Researcher: The target is a galectin from Meloidogyne, possibly just one domain of it: MKNCFKPFVDFRKLGFGRGFAPTKRIIIFGTPLAKPESFSINIGALGKLLVNADVLFHFSPRFDEKQVILNSWITGRGWEREERSGDFPFKVGEPFVLEFIATEDSIDVNVNNKFFVNFARYDLKYVSQMVIEGGIQVSSVILCKWKGM

The starting minibinder is: MIDDFIEKLLKKLKKFFKEVLKNGKEGYKKEIEELVKEVMEEDSDIEMLVILFPDGDKSIFEFIKN

Backbone model:
């Protein structure tokens, strides 16, 4: 498939800075492909994610199950316990807006400007990248941070 | 108030990207940059905004305040 853009998002090379903490927010404009099976978004430490760098935040809509899987992958241990959402706000072929909003010790996730889920497992001060894979066409990724206070 | 800014931006961008997907529009980077500048002029505490485009291009907006 040509024109399938799946960006490698390097926080430091883009000037966004190390870590994902307040007041940072990441916004993804995407569309699930036909027969997407799943797609995933992994936020983790510098290195090869799922090989020698931790994925502290894994977000994976599974279209065959109609569930979103949340997890972490830790070097030397692998995947931890899955957290599953009962809601499934994604539809094949339908554009969506996905937000990851950093809080002090968790990530709030909005889909189409509506709260979807909170993931509270690890602080994310050492993450340096985000990788998007699978059955998704990405229109844009926006990295945003506010002045503090 | 902070969420108001983001809501305005996301609404405008969602509408814009829907049109891009429908028409296969080229050169939309400049239009997005103008849209972001318009929203930022309304009063914003944004320190930095990085926009990544499908072709690997990017736009970086830094808010410079004393």
């Amino acid at each position: 498939m040509k024109n399938c853009f799946k960006p490698f998002v390097d926080f430091r090379k883009l000037g966004f800075g190390r870590g994902f903490a307040p007041t940072k927010r990441i916004i993804i404009f995407g569309t699930p492909l036909a027969k997407p099976e799943s797609f995933s978004i992994n936020i983790g430490a510098l290195g090869k994610l799922l090989v020698n760098a931790d994925v502290l935040f894994h977000f994976s809509p599974r279209f065959d199950e109609k569930q979103v899987i949340l997890n972490s992958w830790i070097t030397g241990r692998g995947w931890e316990r899955e957290e599953r959402s009962g809601d499934f706000p994604f539809k094949v072929g339908e554009p969506f807006v996905l937000e990851f909003i950093a809080t002090e010790d968790s990530i709030d996730v909005n889909v189409n400007n509506k709260f979807f889920v909170n993931f509270a497992r690890y602080d994310l001060k050492y993450v340096s990248q985000m990788v998007i894979e699978g059955g998704i066409q990405v229109s844009s990724v926006i990295l945003c941070k506010w002045k503090g206070m | 108030m902070i969420d108001d800014f983001i809501e305005k931006l996301l609404k405008k961008l969602k509408k814009f990207f829907k049109e891009v997907l429908k028409n296969g529009k080229e050169g939309y980077k400049k239009e997005i940059e103008e849209l972001v500048k318009e929203v930022m002029e309304e009063d914003s505490d944004i320190e930095m905004l990085v926009i990544l485009f499908p072709d690997g291009d990017k736009s970086i907006f830094e808010f410079i305040k004393n």

Modeller: All the structures and outcomes here are computed, and none is an experimental measurement.

Researcher: The first candidate has I6N in the binder's helix, I46K in a loop and V50H in its first strand. How does it fare?

Modeller: It is a far poorer predicted binder than the start, which we keep. Ile6 rested against target Arg25, Ile46 against Cys144, and Val50 against Leu14 and Leu143. Making all three polar probably costs hydrophobic contact, but the binder has no reliable placement to inspect.

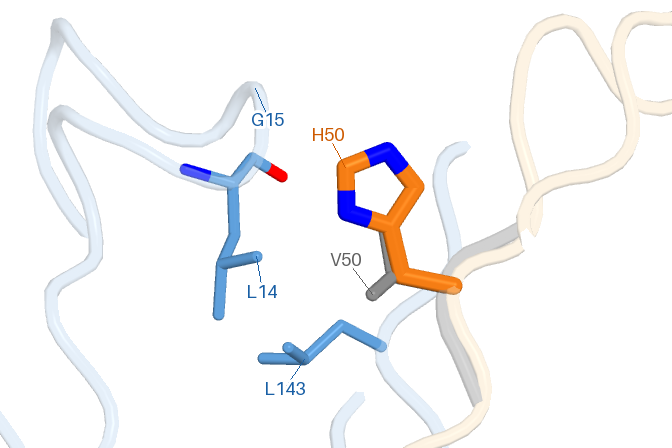
V50H near target Leu14, Gly15 and Leu143, with the old side chain gray, the new one orange and target residues blue. Only one of the repeated predictions is pictured each time, with dashes for its possible hydrogen bonds; only those that persist from model to model count as bonds in the text.

Researcher: What about F5Y in the helix, L52A in the first strand and K65L near the tail?

Modeller: That comes out behind in the prediction, so the start stays. Ala52 keeps the backbone hydrogen bonds but cannot fill the space Leu52 occupied against target Val9, Leu14 and Val141, a likely cost. Leu65 loses touch with target Lys147, and binder position 5 has no steady contact either way.

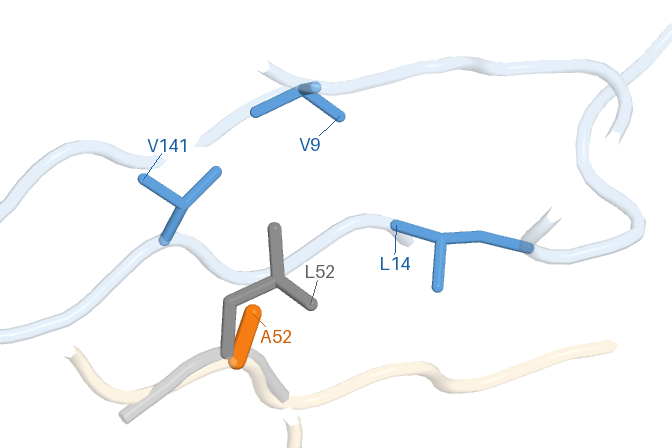
L52A beside target Val9, Leu14 and Val141.

Researcher: And L13A in the helix, with E47M and L49E in the first strand?

Modeller: The candidate falls far behind the start in the prediction and is dropped. Leu13 lay against target Phe29, Glu47 formed a salt bridge with Lys145, and Leu49 covered Ile142 and Cys144. A charge on that nonpolar patch may be costly, though the new complex is too uncertain to tell.

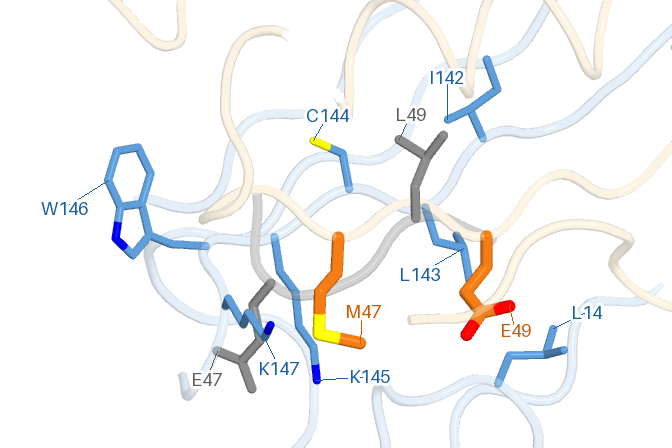
E47M and L49E along target residues Ile142 to Lys147.

Researcher: Next come F17Y in the helix, L52I in the first strand and P54A just beyond it.

Modeller: This is a better predicted binder and becomes the best design so far. Tyr17 keeps the ring's contacts with target Phe29, Ser139 and Ser140, and its hydroxyl allows a hydrogen bond to Ser140. Ile52 loses a backbone bond to that serine but reaches target Pro7. Ala54 gives up target Phe5 and pairs with the backbone of Ser139, plausibly because alanine has the amide hydrogen that proline lacks. Any of these could contribute.

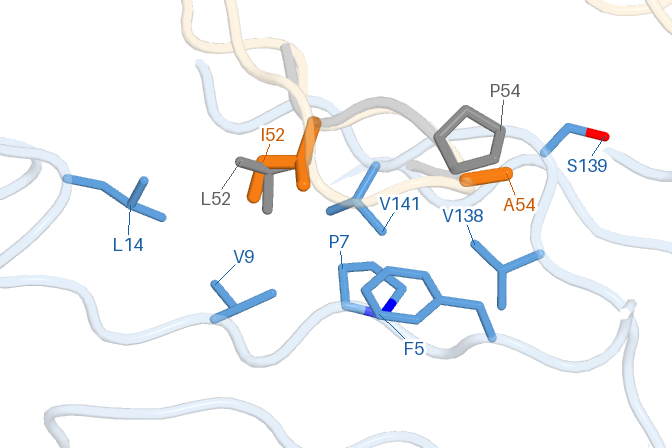
L52I and P54A among target Phe5, Pro7, Val9, Leu14, Ser139 and Val141.

Researcher: What happens with the loop changes I2A and D45N, plus I52L?

Modeller: It comes out behind the best design so far in the prediction, and we discard it. Binder position 2 only grazes the target either way, and Asn45 keeps the backbone bond to target Lys147. Leu52 misses target Pro7, and binder Leu10 slips off Ile27 and Glu99, so looser packing may be responsible.

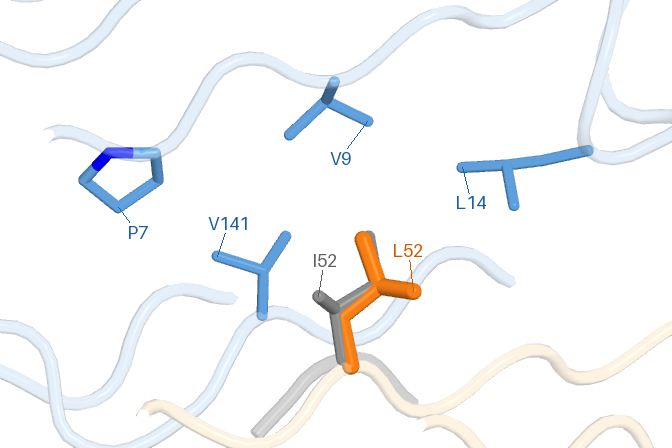
I52L beside target Pro7, Val9, Leu14 and Val141.

Researcher: How about I6F in the helix, I46M in the loop and F53Y in the first strand?

Modeller: They come out ahead in the prediction, and all three are carried forward. Where Ile6 touched target Trp146, the larger Phe6 also spans Ile27 and Cys144, which suggests a ring suits this broad nonpolar surface. Met46 keeps Trp146 but leaves Cys144, and position 53 remains peripheral. The gain comes despite binder Glu47 losing its salt bridge to Lys145.

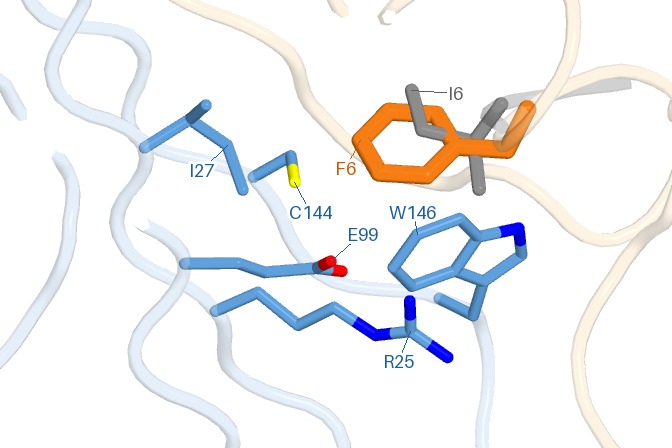
I6F near target Arg25, Ile27, Glu99, Cys144 and Trp146.

Researcher: Now L13V and Y17F in the helix, with L49Y in the first strand?

Modeller: The result is a much poorer predicted binder, so none is kept. Val13 still meets target Phe29, but Phe17 loses both that contact and the hydrogen bond to Ser140. The binder shifts, and Tyr49 lies against target Leu14, Gly15, Phe16 and Leu143 instead of Ile142 and Cys144. Its ring may be too bulky for leucine's place.

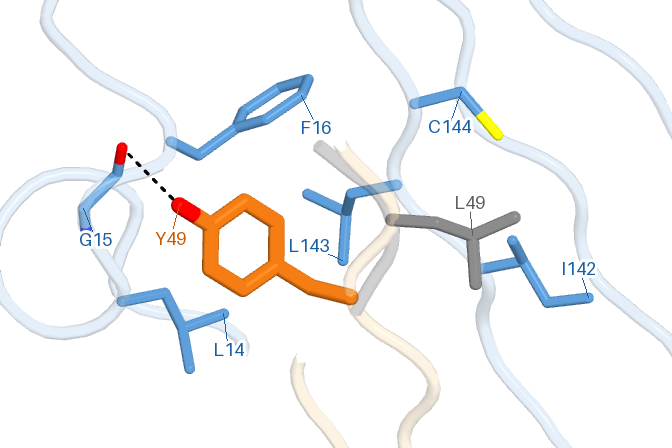
L49Y with target Leu14, Gly15, Phe16, Ile142, Leu143 and Cys144.

Researcher: What do K14E and L21S in the helix do alongside M48L in the first strand?

Modeller: They leave the candidate far behind in the prediction, and it is set aside. Binder Lys14 touched target Phe29 and hydrogen-bonded to Asn112, whereas Glu14 meets only Val97. Ser21 loses leucine's light contacts, and Leu48 retains target Phe16 and Lys145 but not Gly15. Binder Leu49 also leaves Ile142 and Cys144, so the disruption seems to spread.

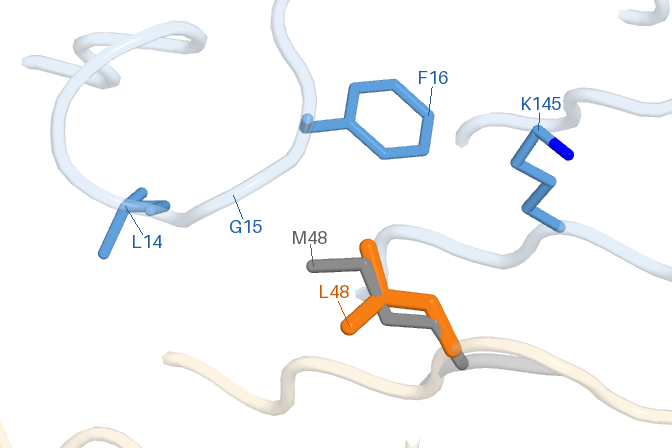
M48L near target Leu14, Gly15, Phe16 and Lys145.

Researcher: And D45G in the loop, with M48K and V50I in the first strand?

Modeller: The prediction is about level, and the best design so far stands. All three positions keep their backbone pairing. Ile50 adds packing against target Leu14, Phe16 and Leu143, while Lys48 trades methionine's packing for a hydrogen bond to the Gly15 backbone. Gains and losses may cancel.

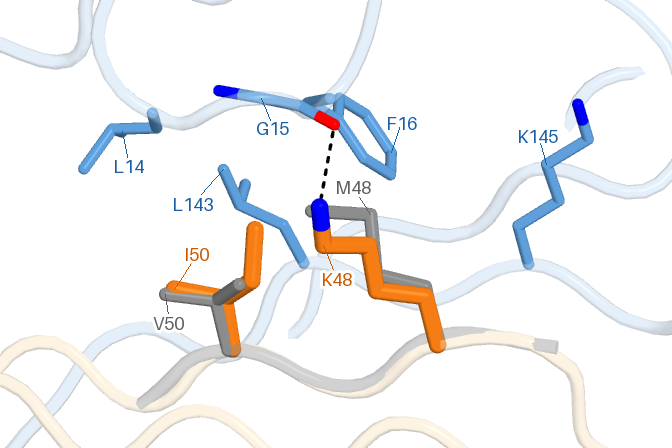
M48K and V50I beside target Leu14, Gly15, Phe16, Leu143 and Lys145.

Researcher: What of Y17W and L21K in the helix, plus L49I in the first strand?

Modeller: That makes a far poorer predicted binder, which we leave behind. Trp17 preserves tyrosine's contacts, and Lys21, like leucine, only skims the target. Ile49 holds target Cys144 but loses Ile142, perhaps because it branches closer to the backbone. The contacts hardly explain so large a drop.

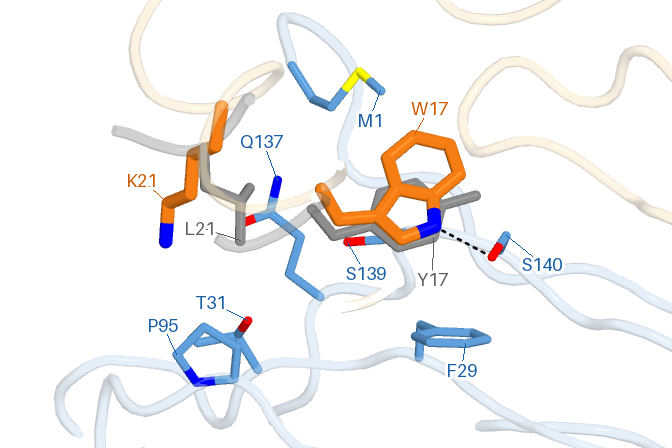
Y17W and L21K near target Phe29, Thr31, Pro95, Gln137, Ser139 and Ser140.

Researcher: Suppose we take L21H in the helix, I52L in the first strand and K65W near the tail.

Modeller: In the prediction it trails by a wide margin, so nothing carries over. His21 settles against target Thr31, but Trp65 loses Lys147, and Leu52 gains Val141 while giving up Pro7 and Leu143. Binder Leu49 also loses its partners, suggesting a less snug strand.

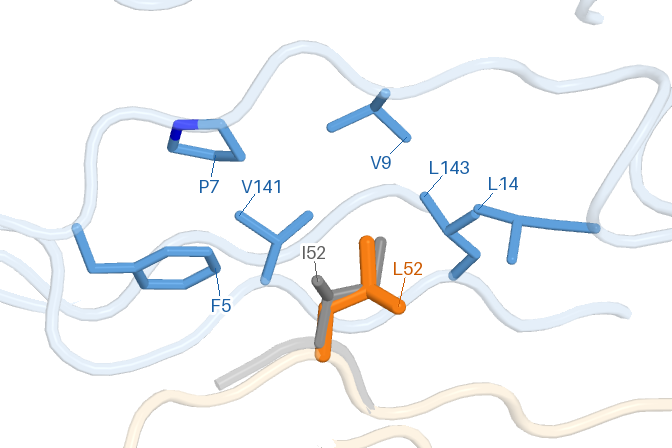
I52L among target Phe5, Pro7, Val9, Leu14, Val141 and Leu143.

Researcher: How do the loop changes D43I, M46F and D55F fare?

Modeller: They give a much poorer predicted binder and are dropped. Asp43 hydrogen-bonded to target Trp146, Met46 leaned on the same ring, and Asp55 brushed target Phe5. Isoleucine cannot replace that hydrogen bond, but no dependable arrangement emerges, so the cause stays open.

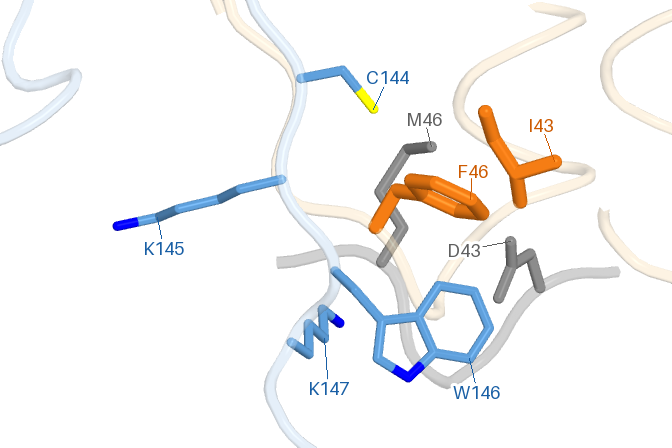
M46F and D43I near target Cys144, Lys145, Trp146 and Lys147.

Researcher: And K14V in the helix, with I2L and D45M in loops?

Modeller: This candidate comes out far behind in the prediction and is not kept. Leu2 and Met45 gain packing on target Trp146, but Val14 cannot hydrogen-bond to Asn112 and only grazes Phe29 and Val97. The binder shifts and its Leu10 leaves those same two residues, so the added contacts may come at the helix's expense.

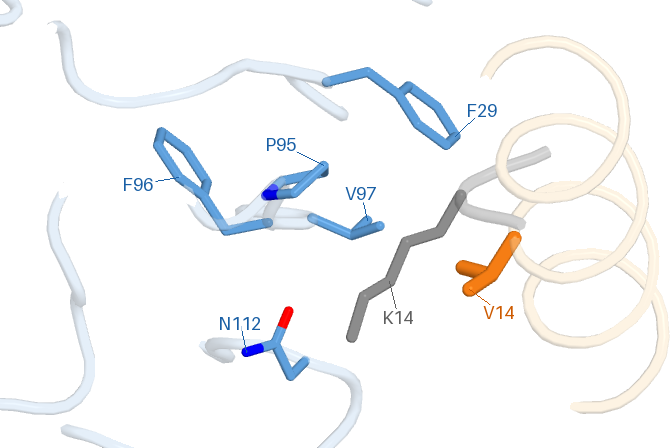
K14V near target Phe29, Pro95, Phe96, Val97 and Asn112.

Researcher: What about M48K and Y53F in the first strand, and K58E in the second?

Modeller: It is neither a better nor a poorer predicted binder, so we stay put. Lys48 keeps methionine's contacts with target Phe16 and Lys145, probably through its long carbon chain, and hydrogen-bonds to the backbone of target Leu14. Phe53 stays marginal, while Glu58 eases away from that leucine.

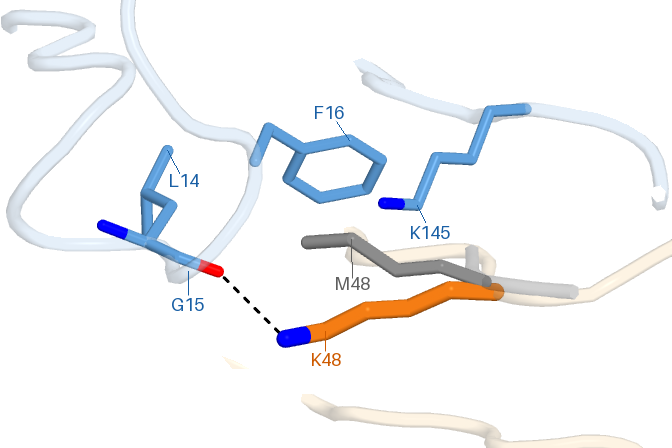
M48K beside target Leu14, Gly15, Phe16 and Lys145.

Researcher: Then E7K in the helix, S44P in the loop and V50I in the first strand?

Modeller: Together they come out ahead in the prediction, giving a new best design so far. Position 7 still just brushes target Asn113, and Pro44 makes a faint new contact with Lys147. Ile50 keeps valine's backbone bond to Leu143 and adds packing against target Leu14 and Phe16. That is the clearest gain in contact, but V50I also appeared in a level candidate, so it cannot take sole credit.

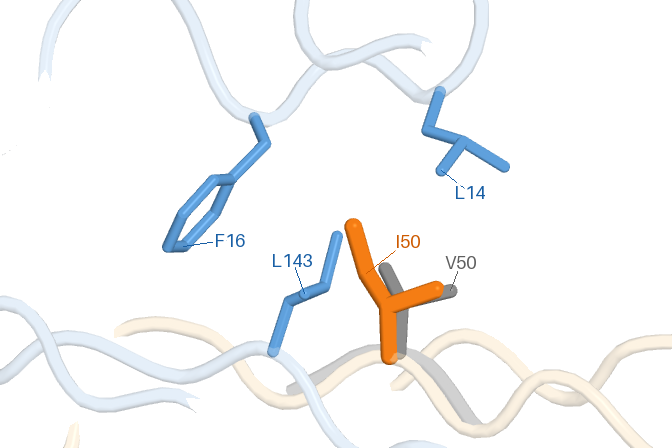
V50I beside target Leu14, Phe16 and Leu143.

Researcher: What follows from L10E and K14E in the helix, with Y53M in the first strand?

Modeller: A far poorer predicted binder, which we discard. Glu10 loses target Ile27 and puts a charge against nonpolar Phe29 and Val97, a probable penalty. Glu14 loses the bond to Asn112, and Met53 remains peripheral. Binder Tyr17 also comes away from Phe29 and Ser140.

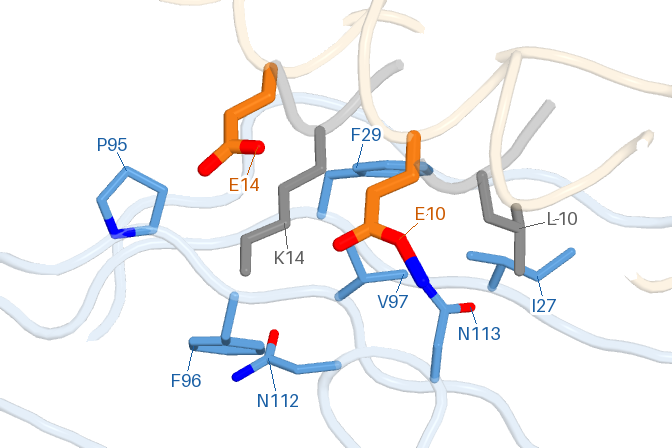
L10E and K14E near target Ile27, Phe29, Val97 and Asn112.

Researcher: And K14L in the helix, D45G in the loop and E47D in the first strand?

Modeller: The prediction scarcely moves, and the best design so far remains. Binder Leu14 exchanges the Asn112 hydrogen bond for packing on target Phe29, Pro95 and Phe96, which may compensate. Gly45 loses Trp146 and Asp47 adds Lys147, while both keep their backbone bonds.

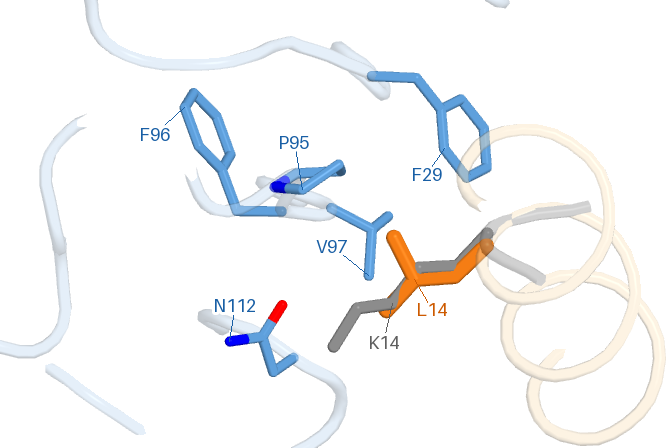
K14L among target Phe29, Pro95, Phe96, Val97 and Asn112.

Researcher: How about L13D in the helix, D43F in the loop and M48A in the first strand?

Modeller: That falls far behind in the prediction and goes no further. Asp13 loses target Phe29, a ring better suited to leucine than to a charge. Phe43 packs against Trp146 in place of hydrogen-bonding, and Ala48 no longer reaches Phe16. The binder shifts, with its Phe6 leaving Cys144 and Trp146.

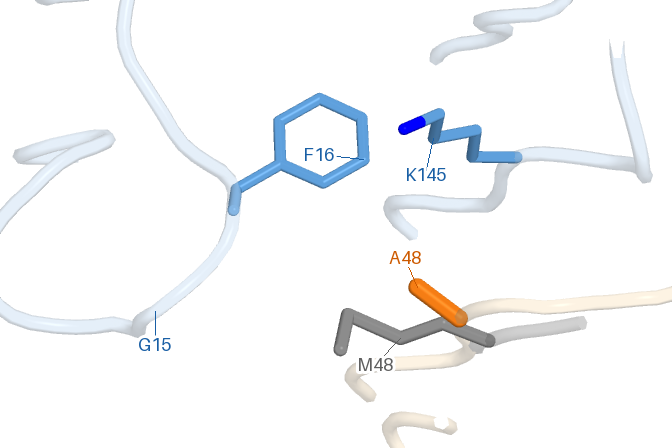
M48A near target Gly15, Phe16 and Lys145.

Researcher: What about D43Y in the loop, with M48K and I51V in the first strand?

Modeller: It is a much poorer predicted binder, so none is adopted. Tyr43 loses the hydrogen bond to target Trp146, Val51 still touches Ile142, and Lys48 swaps its packing for a bond to the Gly15 backbone. Since M48K was tolerated in other combinations, suspicion falls more on the other two changes.

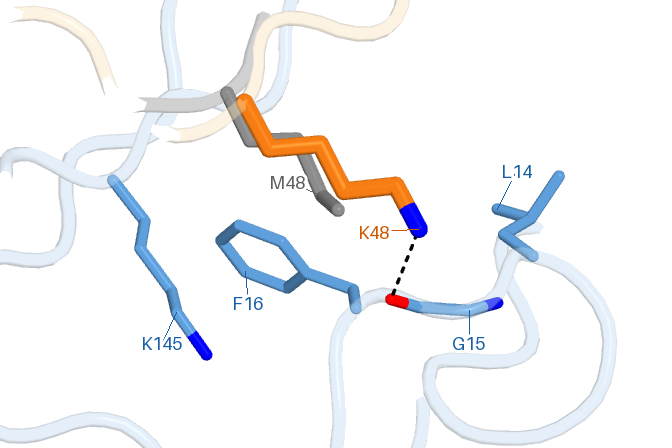
M48K with target Leu14, Gly15, Phe16 and Lys145.

Researcher: Which design is best overall?

Modeller: The one carrying I6F, E7K, F17Y, S44P, I46M, V50I, L52I, F53Y and P54A. It is a far better predicted binder than the start, with a confidently modelled interface: MIDDFFKKLLKKLKKFYKEVLKNGKEGYKKEIEELVKEVMEEDPDMEMLIIIYADGDKSIFEFIKN

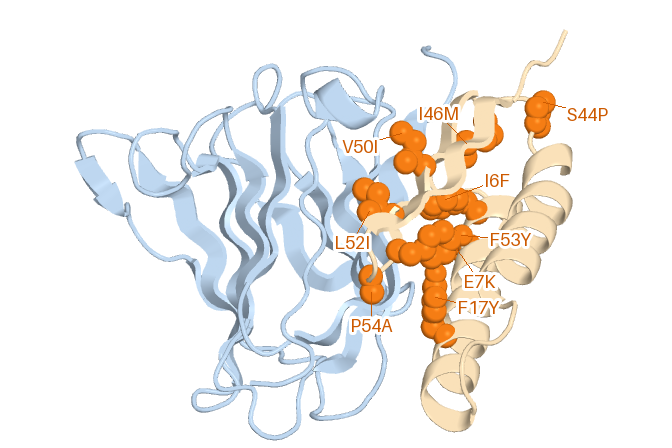
The final complex, with the target pale blue, the binder pale orange and side chains that differ from the start as orange spheres.

Researcher: So what does this target want from a binder?

Modeller: The predictions favor a strand paired along target Ser139 to Lys147, through the backbone of binder positions 45, 47, 48, 50, 52 and 54. Its side chains should be nonpolar at the centre: Leu49 and Ile51 over target Ile142, Ile50 against target Leu14 and Phe16, and Ile52 reaching Pro7 and Val9. Position 48 accepts a long side chain, methionine or sometimes lysine.

On the helix, they favor aromatic Phe6 by target Trp146, Leu10 and Leu13 over Phe29, and Tyr17 bonding to Ser140. Binder position 14 accommodates lysine or leucine. In the loop, Asp43 supplies a hydrogen bond to Trp146, and every candidate replacing it fell far behind.

Changes always came in groups, so these preferences are inferences. The predictions argue against charges at binder positions 10, 13 and 49, glutamate at 14, and alanine at 13, 48 or 52. A salt bridge to target Lys145 appears dispensable, and extra contact seems of little use if the helix or strand slips out of place.